The target is a helix-turn-helix transcriptional regulator from Deinococcus, possibly a single domain of it.

Target sequence: MSVKRRSSALSIQEVQYLERLGAHIRALRQAHELGLDELADRAGLHRTHLWKIEKGQLNAGAISYVRLASQLGVAPGELFPAFPLPPDQAQREPS

Starting nanobody, numbered sequentially along the chain: DVQLVESGGGLVQPGGSLRLSCAASESISNADFLAWYRQGPGEQRELVAVILEGGSTLYADSVKGRFTISRDNAKNMVYLLMSNLRPEDTAVYYCNRGKKGPWGQGTQVTVSS

All structures and outcomes here are computed predictions, and nothing has been measured in a laboratory.

## Mutant 1: L58A

Leu58, in the binder's CDR2, rests against the target's Leu28, Val74 and Glu78. What happens when L58A shortens it?

The mutation is predicted to be deleterious, so the starting design remains the current lead. The model cannot place this mutant reliably, leaving no new contacts to inspect. A lone methyl group is probably too small to cover this largely hydrophobic patch.

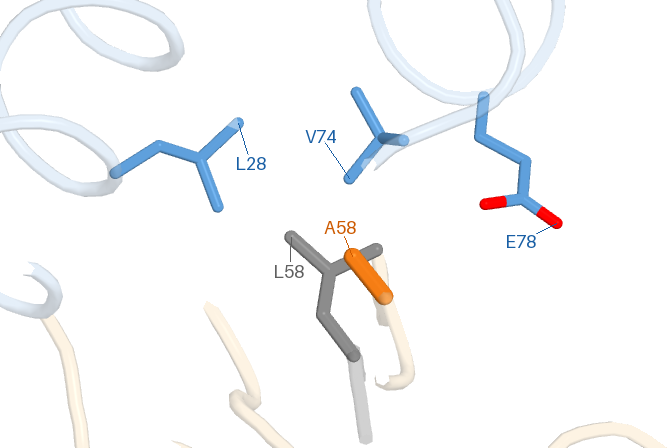
L58A beside target Leu28, Val74 and Glu78, with the old side chain in gray, the new one in orange and target residues in blue. These views use one predicted model apiece and draw its polar contacts as dashes; the text counts only contacts that most of the models share.

## Mutant 2: L58F

How does the binder respond when L58F swaps that same leucine, next to target Leu28, Val74 and Glu78, for an aromatic ring?

It is a better predicted binder and becomes the current lead, so L58F is carried forward. The binder settles into a shifted position, with Phe58 touching the same target residues. The broad ring plausibly covers their nonpolar surfaces more fully than leucine does.

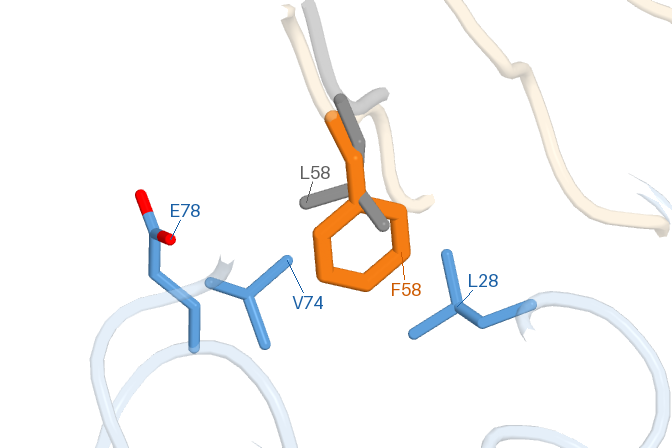
L58F with target Leu28, Val74 and Glu78.

## Mutant 3: F58L/Y59S

Binder Phe58 contacts target Leu28, Val74 and Glu78, while its neighbor Tyr59 only grazes target Gly73. What does F58L/Y59S do?

By the model, this mutant is less likely to bind than the current lead. Leu58 keeps target Leu28 and Glu78 but misses Val74, and Ser59 just brushes Glu78. Binder Val50 also leaves target Ala31. Undoing L58F could account for the decline, so the effect of Y59S is unknown.

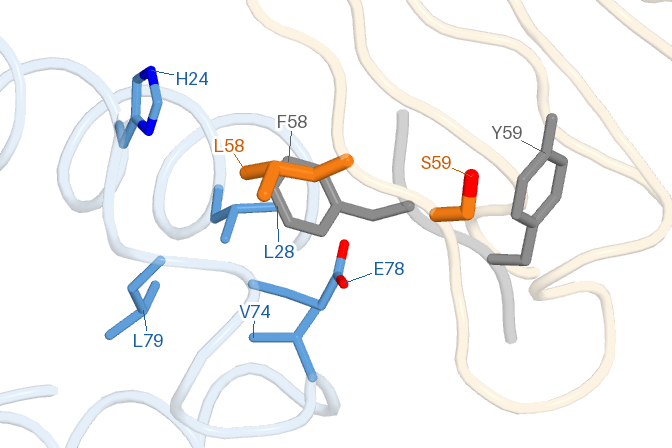
F58L/Y59S with target His24, Leu28, Val74, Glu78 and Leu79.

## Mutant 4: F33M

In CDR1, binder Phe33 lies across target Ala27, Gln30 and Ala31. How does the flexible chain introduced by F33M compare?

The change is predicted to be neutral, and the current lead keeps Phe33. Met33 retains target Ala27 and Ala31 while giving up Gln30. Methionine seems long and hydrophobic enough to stand in for the ring over these small helix residues.

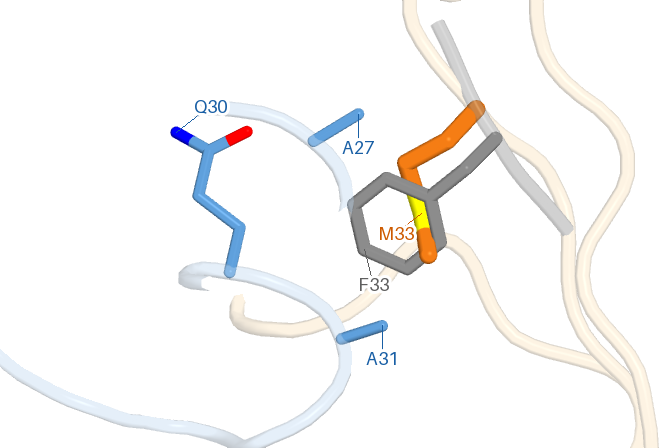
F33M with target Ala27, Gln30 and Ala31.

## Mutant 5: F58Q

F58Q puts a polar amide where the binder's ring meets target Leu28, Val74 and Glu78. What follows?

The result is a poorer predicted binder, and Phe58 stays. Of those target residues, Gln58 holds only Val74. Binder Leu52 now reaches target Leu28, and binder Glu53 forms a salt bridge with target Arg20, but these gains do not compensate. The amide is probably a poor match for a leucine and valine surface.

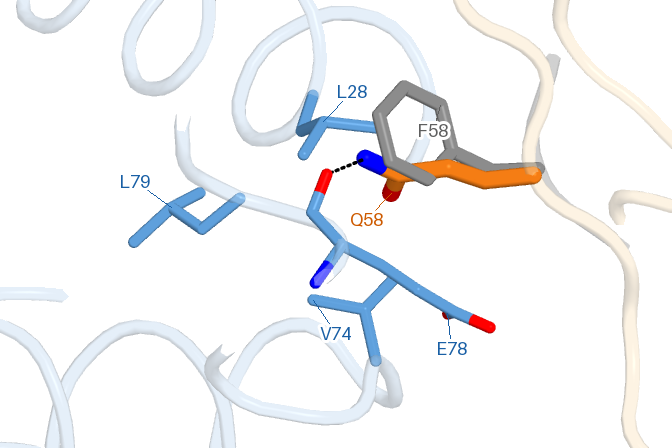
F58Q with target Leu28, Val74, Glu78 and Leu79.

## Mutant 6: L52F/F58V

Binder Leu52 leans on target His24, and binder Phe58 on target Leu28, Val74 and Glu78. What if L52F/F58V adds a ring at the first site and removes it from the second?

The pair is predicted to be strongly deleterious and is dropped. No dependable arrangement of the complex emerges. Valine may be too short at position 58, and phenylalanine may crowd position 52, but the two effects cannot be separated.

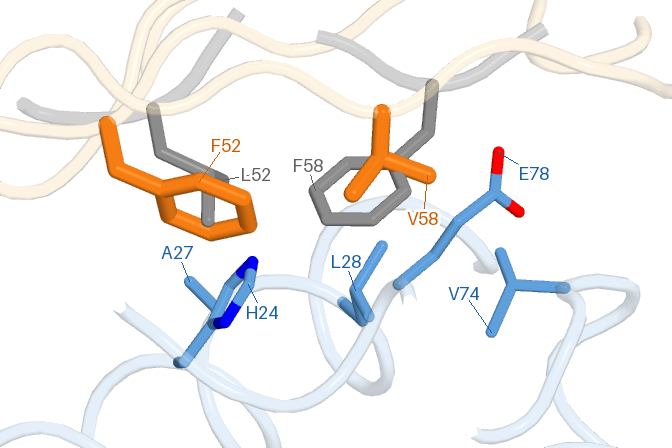
L52F/F58V with target His24, Ala27, Leu28, Val74 and Glu78.

## Mutant 7: N30S/F58L

Asn30, in the binder's CDR1, has no lasting contact with the target, whereas Phe58 covers target Leu28, Val74 and Glu78. How does N30S/F58L fare?

The model finds it much less likely to bind, and neither mutation is kept. Ser30 finds no stable partner, and Leu58 touches the same residues as the ring did. Losing phenylalanine probably contributes, but the contacts do not explain the size of the drop.

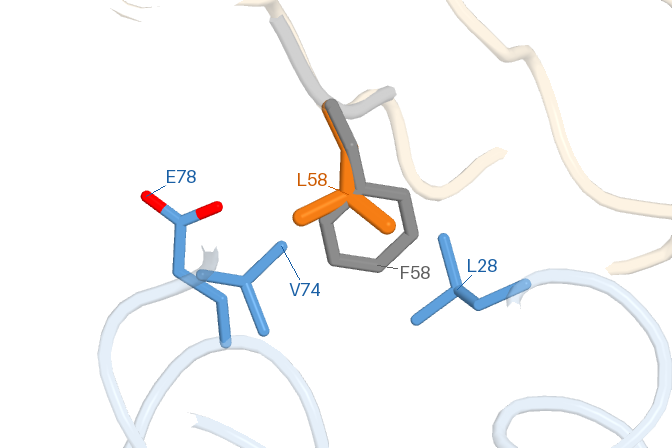
F58L with target Leu28, Val74 and Glu78.

## Mutant 8: F58M

What happens when F58M offers target Leu28, Val74 and Glu78 a methionine in place of the binder's phenylalanine?

This mutation is predicted to be deleterious, leaving the current lead unchanged. Met58 reaches target Leu28 and Val74 but not Glu78, and binder Val50 loses target Ala31. Since leucine also falls short here, the ring's flat, rigid shape appears to matter in addition to its hydrophobicity.

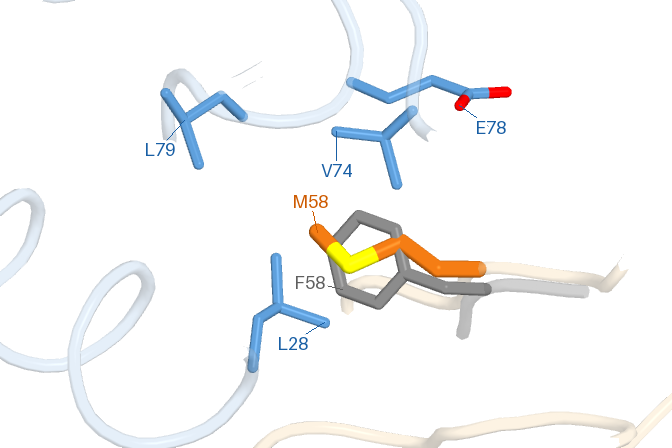
F58M with target Leu28, Val74, Glu78 and Leu79.

## Mutant 9: N30G/E53D

Binder Asn30 has no regular partner on the target, and binder Glu53, in CDR2, only skims target Arg20. What is the effect of shrinking both with N30G/E53D?

The mutant is more likely to bind, by the model, and both mutations join L58F in the current lead. Neither Gly30 nor Asp53 touches the target consistently, so contacts do not explain the gain. A change in the loops' preferred shapes is possible, and either mutation could be responsible.

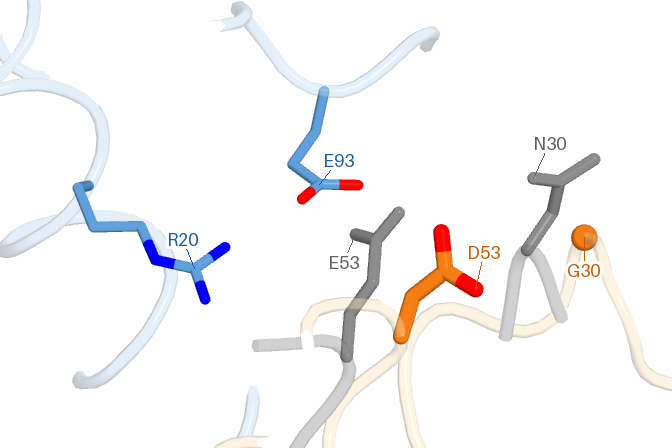
N30G/E53D with target Arg20 and Glu93.

## Mutant 10: F33V

Binder Phe33 spans target Ala27, Gln30 and Ala31. What does the compact, branched side chain of F33V do there?

It makes a far poorer predicted binder, so Phe33 is retained. Val33 reaches only target Ala27. Set beside the neutral methionine, which also reaches Ala31, this suggests that position 33 needs enough length to bridge both alanines, a helical turn apart.

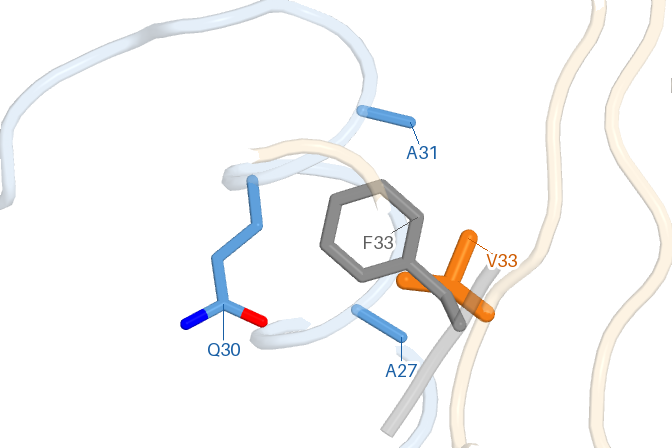
F33V with target Ala27, Gln30 and Ala31.

## Mutant 11: G54W

Gly54, in the binder's CDR2, makes only glancing contact with target Arg20 and Gln89. What comes of G54W, which trades the smallest residue for the largest?

It is predicted to be strongly beneficial and is carried into the current lead. Trp54 lies against target Arg20, Ala23, His24 and Asp88 and forms a hydrogen bond with His24. Binder Ser56 also comes to rest on target His24, while binder Val50 and Phe58 let go of target Ala31 and Glu78, respectively. The indole probably buries surface that glycine leaves open, outweighing those losses.

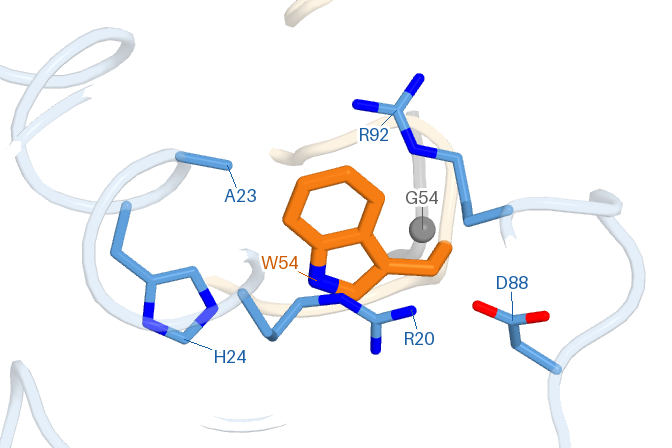
G54W with target Arg20, Ala23, His24, Asp88 and Arg92.

## Mutant 12: L52I/S56G

Binder Leu52 now contacts target His24 and Ala27, and binder Ser56 both touches that histidine and hydrogen-bonds to it. How does L52I/S56G turn out?

By the model, it is far less likely to bind, and the current lead stands. Ile52 keeps leucine's partners, but Gly56 has no consistent contact and the binder shifts. The missing serine hydrogen bond is a plausible cause, though isoleucine's different branching may also matter.

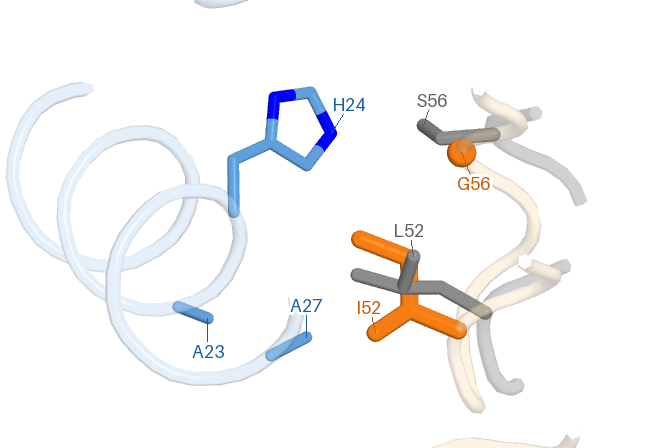
L52I/S56G with target Ala23, His24 and Ala27.

## Mutant 13: S56T/F58L

Binder Ser56 hydrogen-bonds to target His24, and binder Phe58 now sits against target His24 and Leu28. What does S56T/F58L bring?

A much poorer predicted binder results, and it is set aside. Thr56 touches target His24 without the hydrogen bond, despite having a hydroxyl. Leu58 meets target Leu28, Val74 and Glu78, the binder moves, and its Leu52 loses target Ala27. A looser hold on His24 may be the problem, and both mutations could contribute.

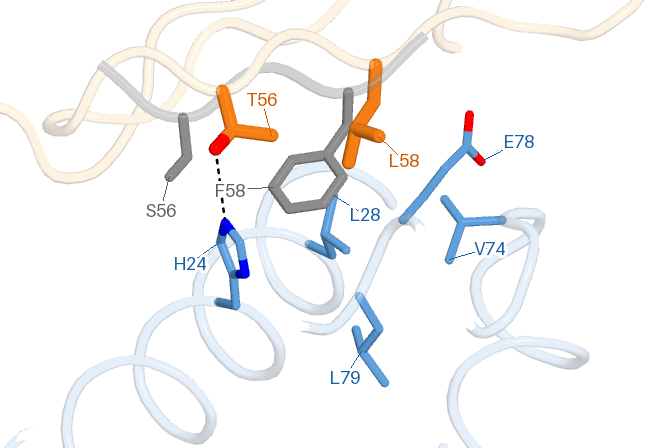
S56T/F58L with target His24, Leu28, Val74, Glu78 and Leu79.

## Mutant 14: S56Y

Binder Ser56 presents a small hydroxyl-bearing side chain to target His24. What if S56Y mounts that hydroxyl on an aromatic ring?

The mutation is predicted to be deleterious and is not kept. Tyr56 touches target His24 and Pro81, and its hydrogen bond goes to the backbone of target Ala82 instead. Binder Phe58 trades target His24 for Val74 and Glu78, binder Leu52 loses target Ala27, and binder Val50 regains target Ala31. The new contacts apparently cannot replace the arrangement around His24.

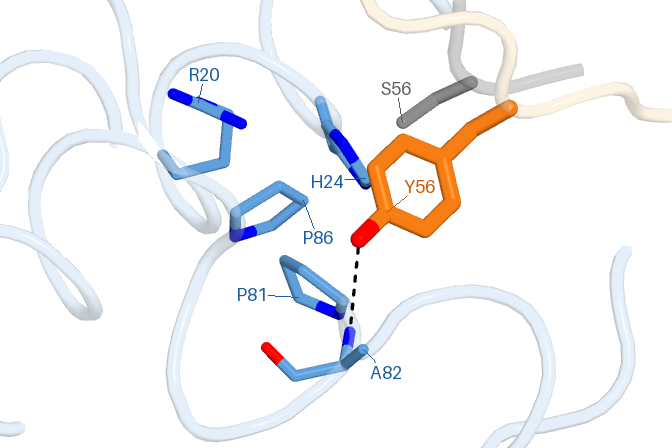
S56Y with target Arg20, His24, Pro81, Ala82 and Pro86.

## Mutant 15: D32L/W54L

Binder Asp32, in CDR1, forms a salt bridge with target Arg26, while binder Trp54 engages target Arg20, Ala23, His24 and Asp88. What happens when D32L/W54L makes both leucine?

The model rates this mutant far less likely to bind, so the current lead holds. Leu32 touches target Arg26 and Ala27 but has no charge to pair, and Leu54 keeps only target Arg20. Binder Arg45 loses its salt bridge to target Glu33, although binder Val50 regains target Ala31. Losing the indole and losing the charge pairs are both likely costs, in unknown proportion.

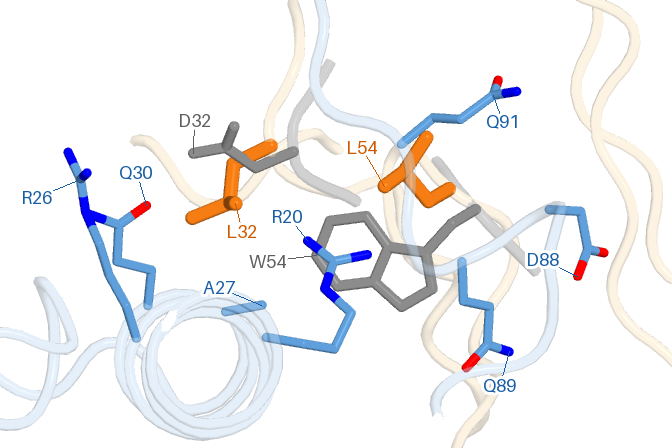
D32L/W54L with target Arg20, Arg26, Ala27, Gln30 and Asp88.

## Mutant 16: F33L/L52F

Binder Phe33 covers target Ala27, Gln30 and Ala31, and binder Leu52 meets target His24 and Ala27. How does exchanging their side chains, F33L/L52F, play out?

The exchange is predicted to be highly deleterious and is discarded. Leu33 contacts target Ala27, Leu28 and Ala31, and Phe52 contacts target His24 and Leu28. The binder repositions, gaining polar contacts through its Asp32 and Asp53, but its Trp54 leaves target Arg20 and Ala23, and its Arg45 parts from target Glu33. Either mutation may be pushing the tryptophan out of its seat.

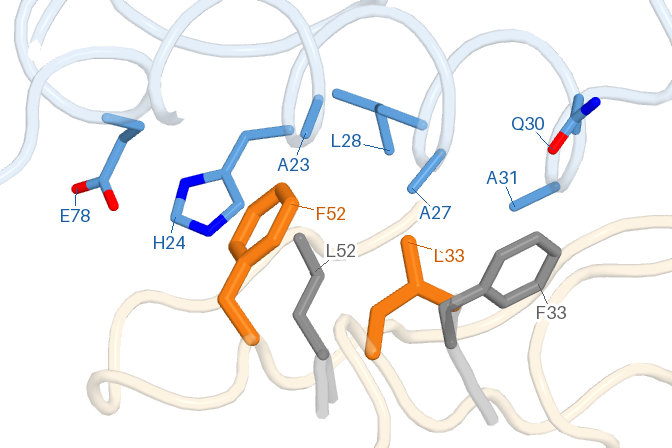
F33L/L52F with target Ala23, His24, Ala27, Leu28, Gln30 and Ala31.

## Mutant 17: G98L

Gly98, in the binder's CDR3, lightly brushes target Gln30. What does G98L do by adding a hydrophobic side chain?

It yields a much poorer predicted binder, and Gly98 stays. Leu98 makes only faint contact with target Ala27 and Gln30, while the binder shifts and its Asp53 comes close to target Asp88. The leucine seems to bury little, and the two negative charges may repel each other.

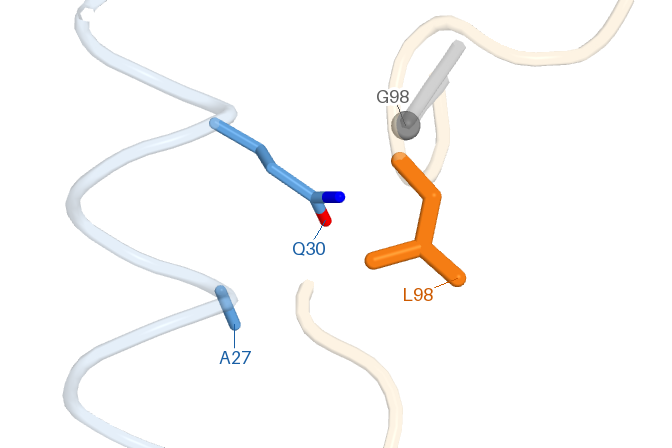
G98L with target Ala27 and Gln30.

## Mutant 18: S56I

What follows when S56I replaces binder Ser56, a hydrogen-bond partner of target His24, with a branched hydrocarbon?

This is predicted to be strongly deleterious, and Ser56 remains. Ile56 still touches target His24, but its side chain cannot hydrogen-bond. In the shifted complex, binder Phe58 leaves target His24 for Val74 and Glu78, binder Leu52 loses target Ala27, and binder Trp54 adds target Gln89. Every replacement tried at position 56 loses the bond to His24, suggesting that serine's size and hydroxyl both matter.

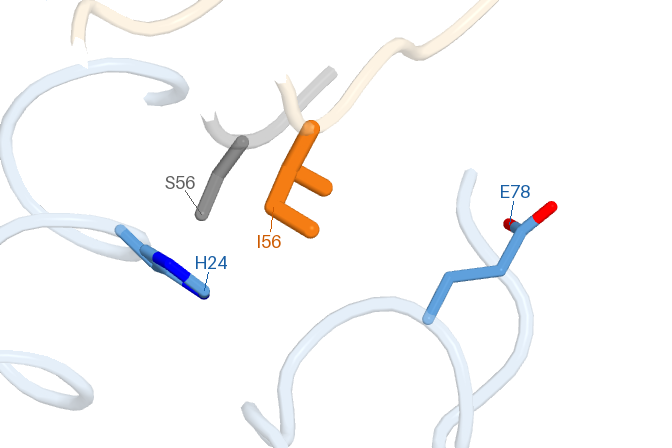
S56I with target His24 and Glu78.

## What this target wants from a binder

The best design overall is mutant 11, carrying N30G/E53D/G54W/L58F. It is a far better predicted binder than the starting nanobody, and its interface is modelled with confidence.

Final sequence: DVQLVESGGGLVQPGGSLRLSCAASESISGADFLAWYRQGPGEQRELVAVILDWGSTFYADSVKGRFTISRDNAKNMVYLLMSNLRPEDTAVYYCNRGKKGPWGQGTQVTVSS

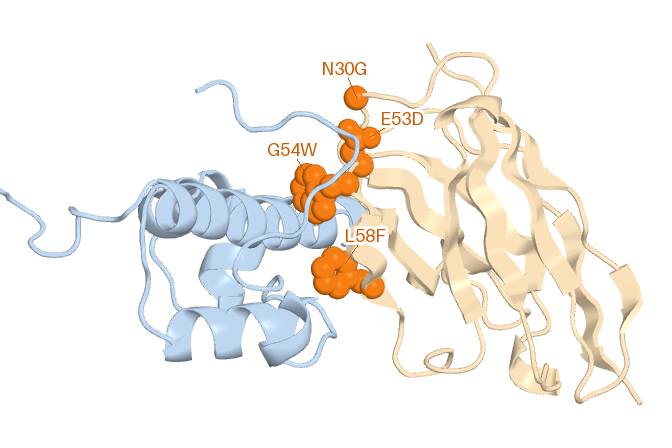
The whole final complex, with the target in pale blue, the binder in pale orange and side chains that differ from the start as orange spheres.

The predictions favor a binder that covers the target helix from Arg20 to His32 and surrounds His24 with CDR2 side chains. Tryptophan at binder position 54 supplies broad contact and a hydrogen bond to that histidine, and serine at 56 adds another from a compact side chain. Phenylalanine at 58 links target His24 to Leu28. Leucine at 52 completes the group, though its replacements appear only in double mutants. Position 33 favors a long hydrophobic side chain, phenylalanine or methionine, over target Ala27 and Ala31.

Around this core, the binder's framework Tyr37 hydrogen-bonds to the backbone of target Ala31, and its Leu47 rests on target Ala31 and His32. Binder Asp32, Arg45 and Lys64 form modelled salt bridges with target Arg26, Glu33 and Glu78, respectively, though none is tested alone. N30G/E53D is favored as a pair, for reasons the contacts leave open.

The predictions disfavor nonaromatic replacements at binder position 58, a side chain as short as valine at 33, loss of serine at 56 and leucine at 98. They also suggest that extra contacts elsewhere do not repay disturbing the fit around target His24.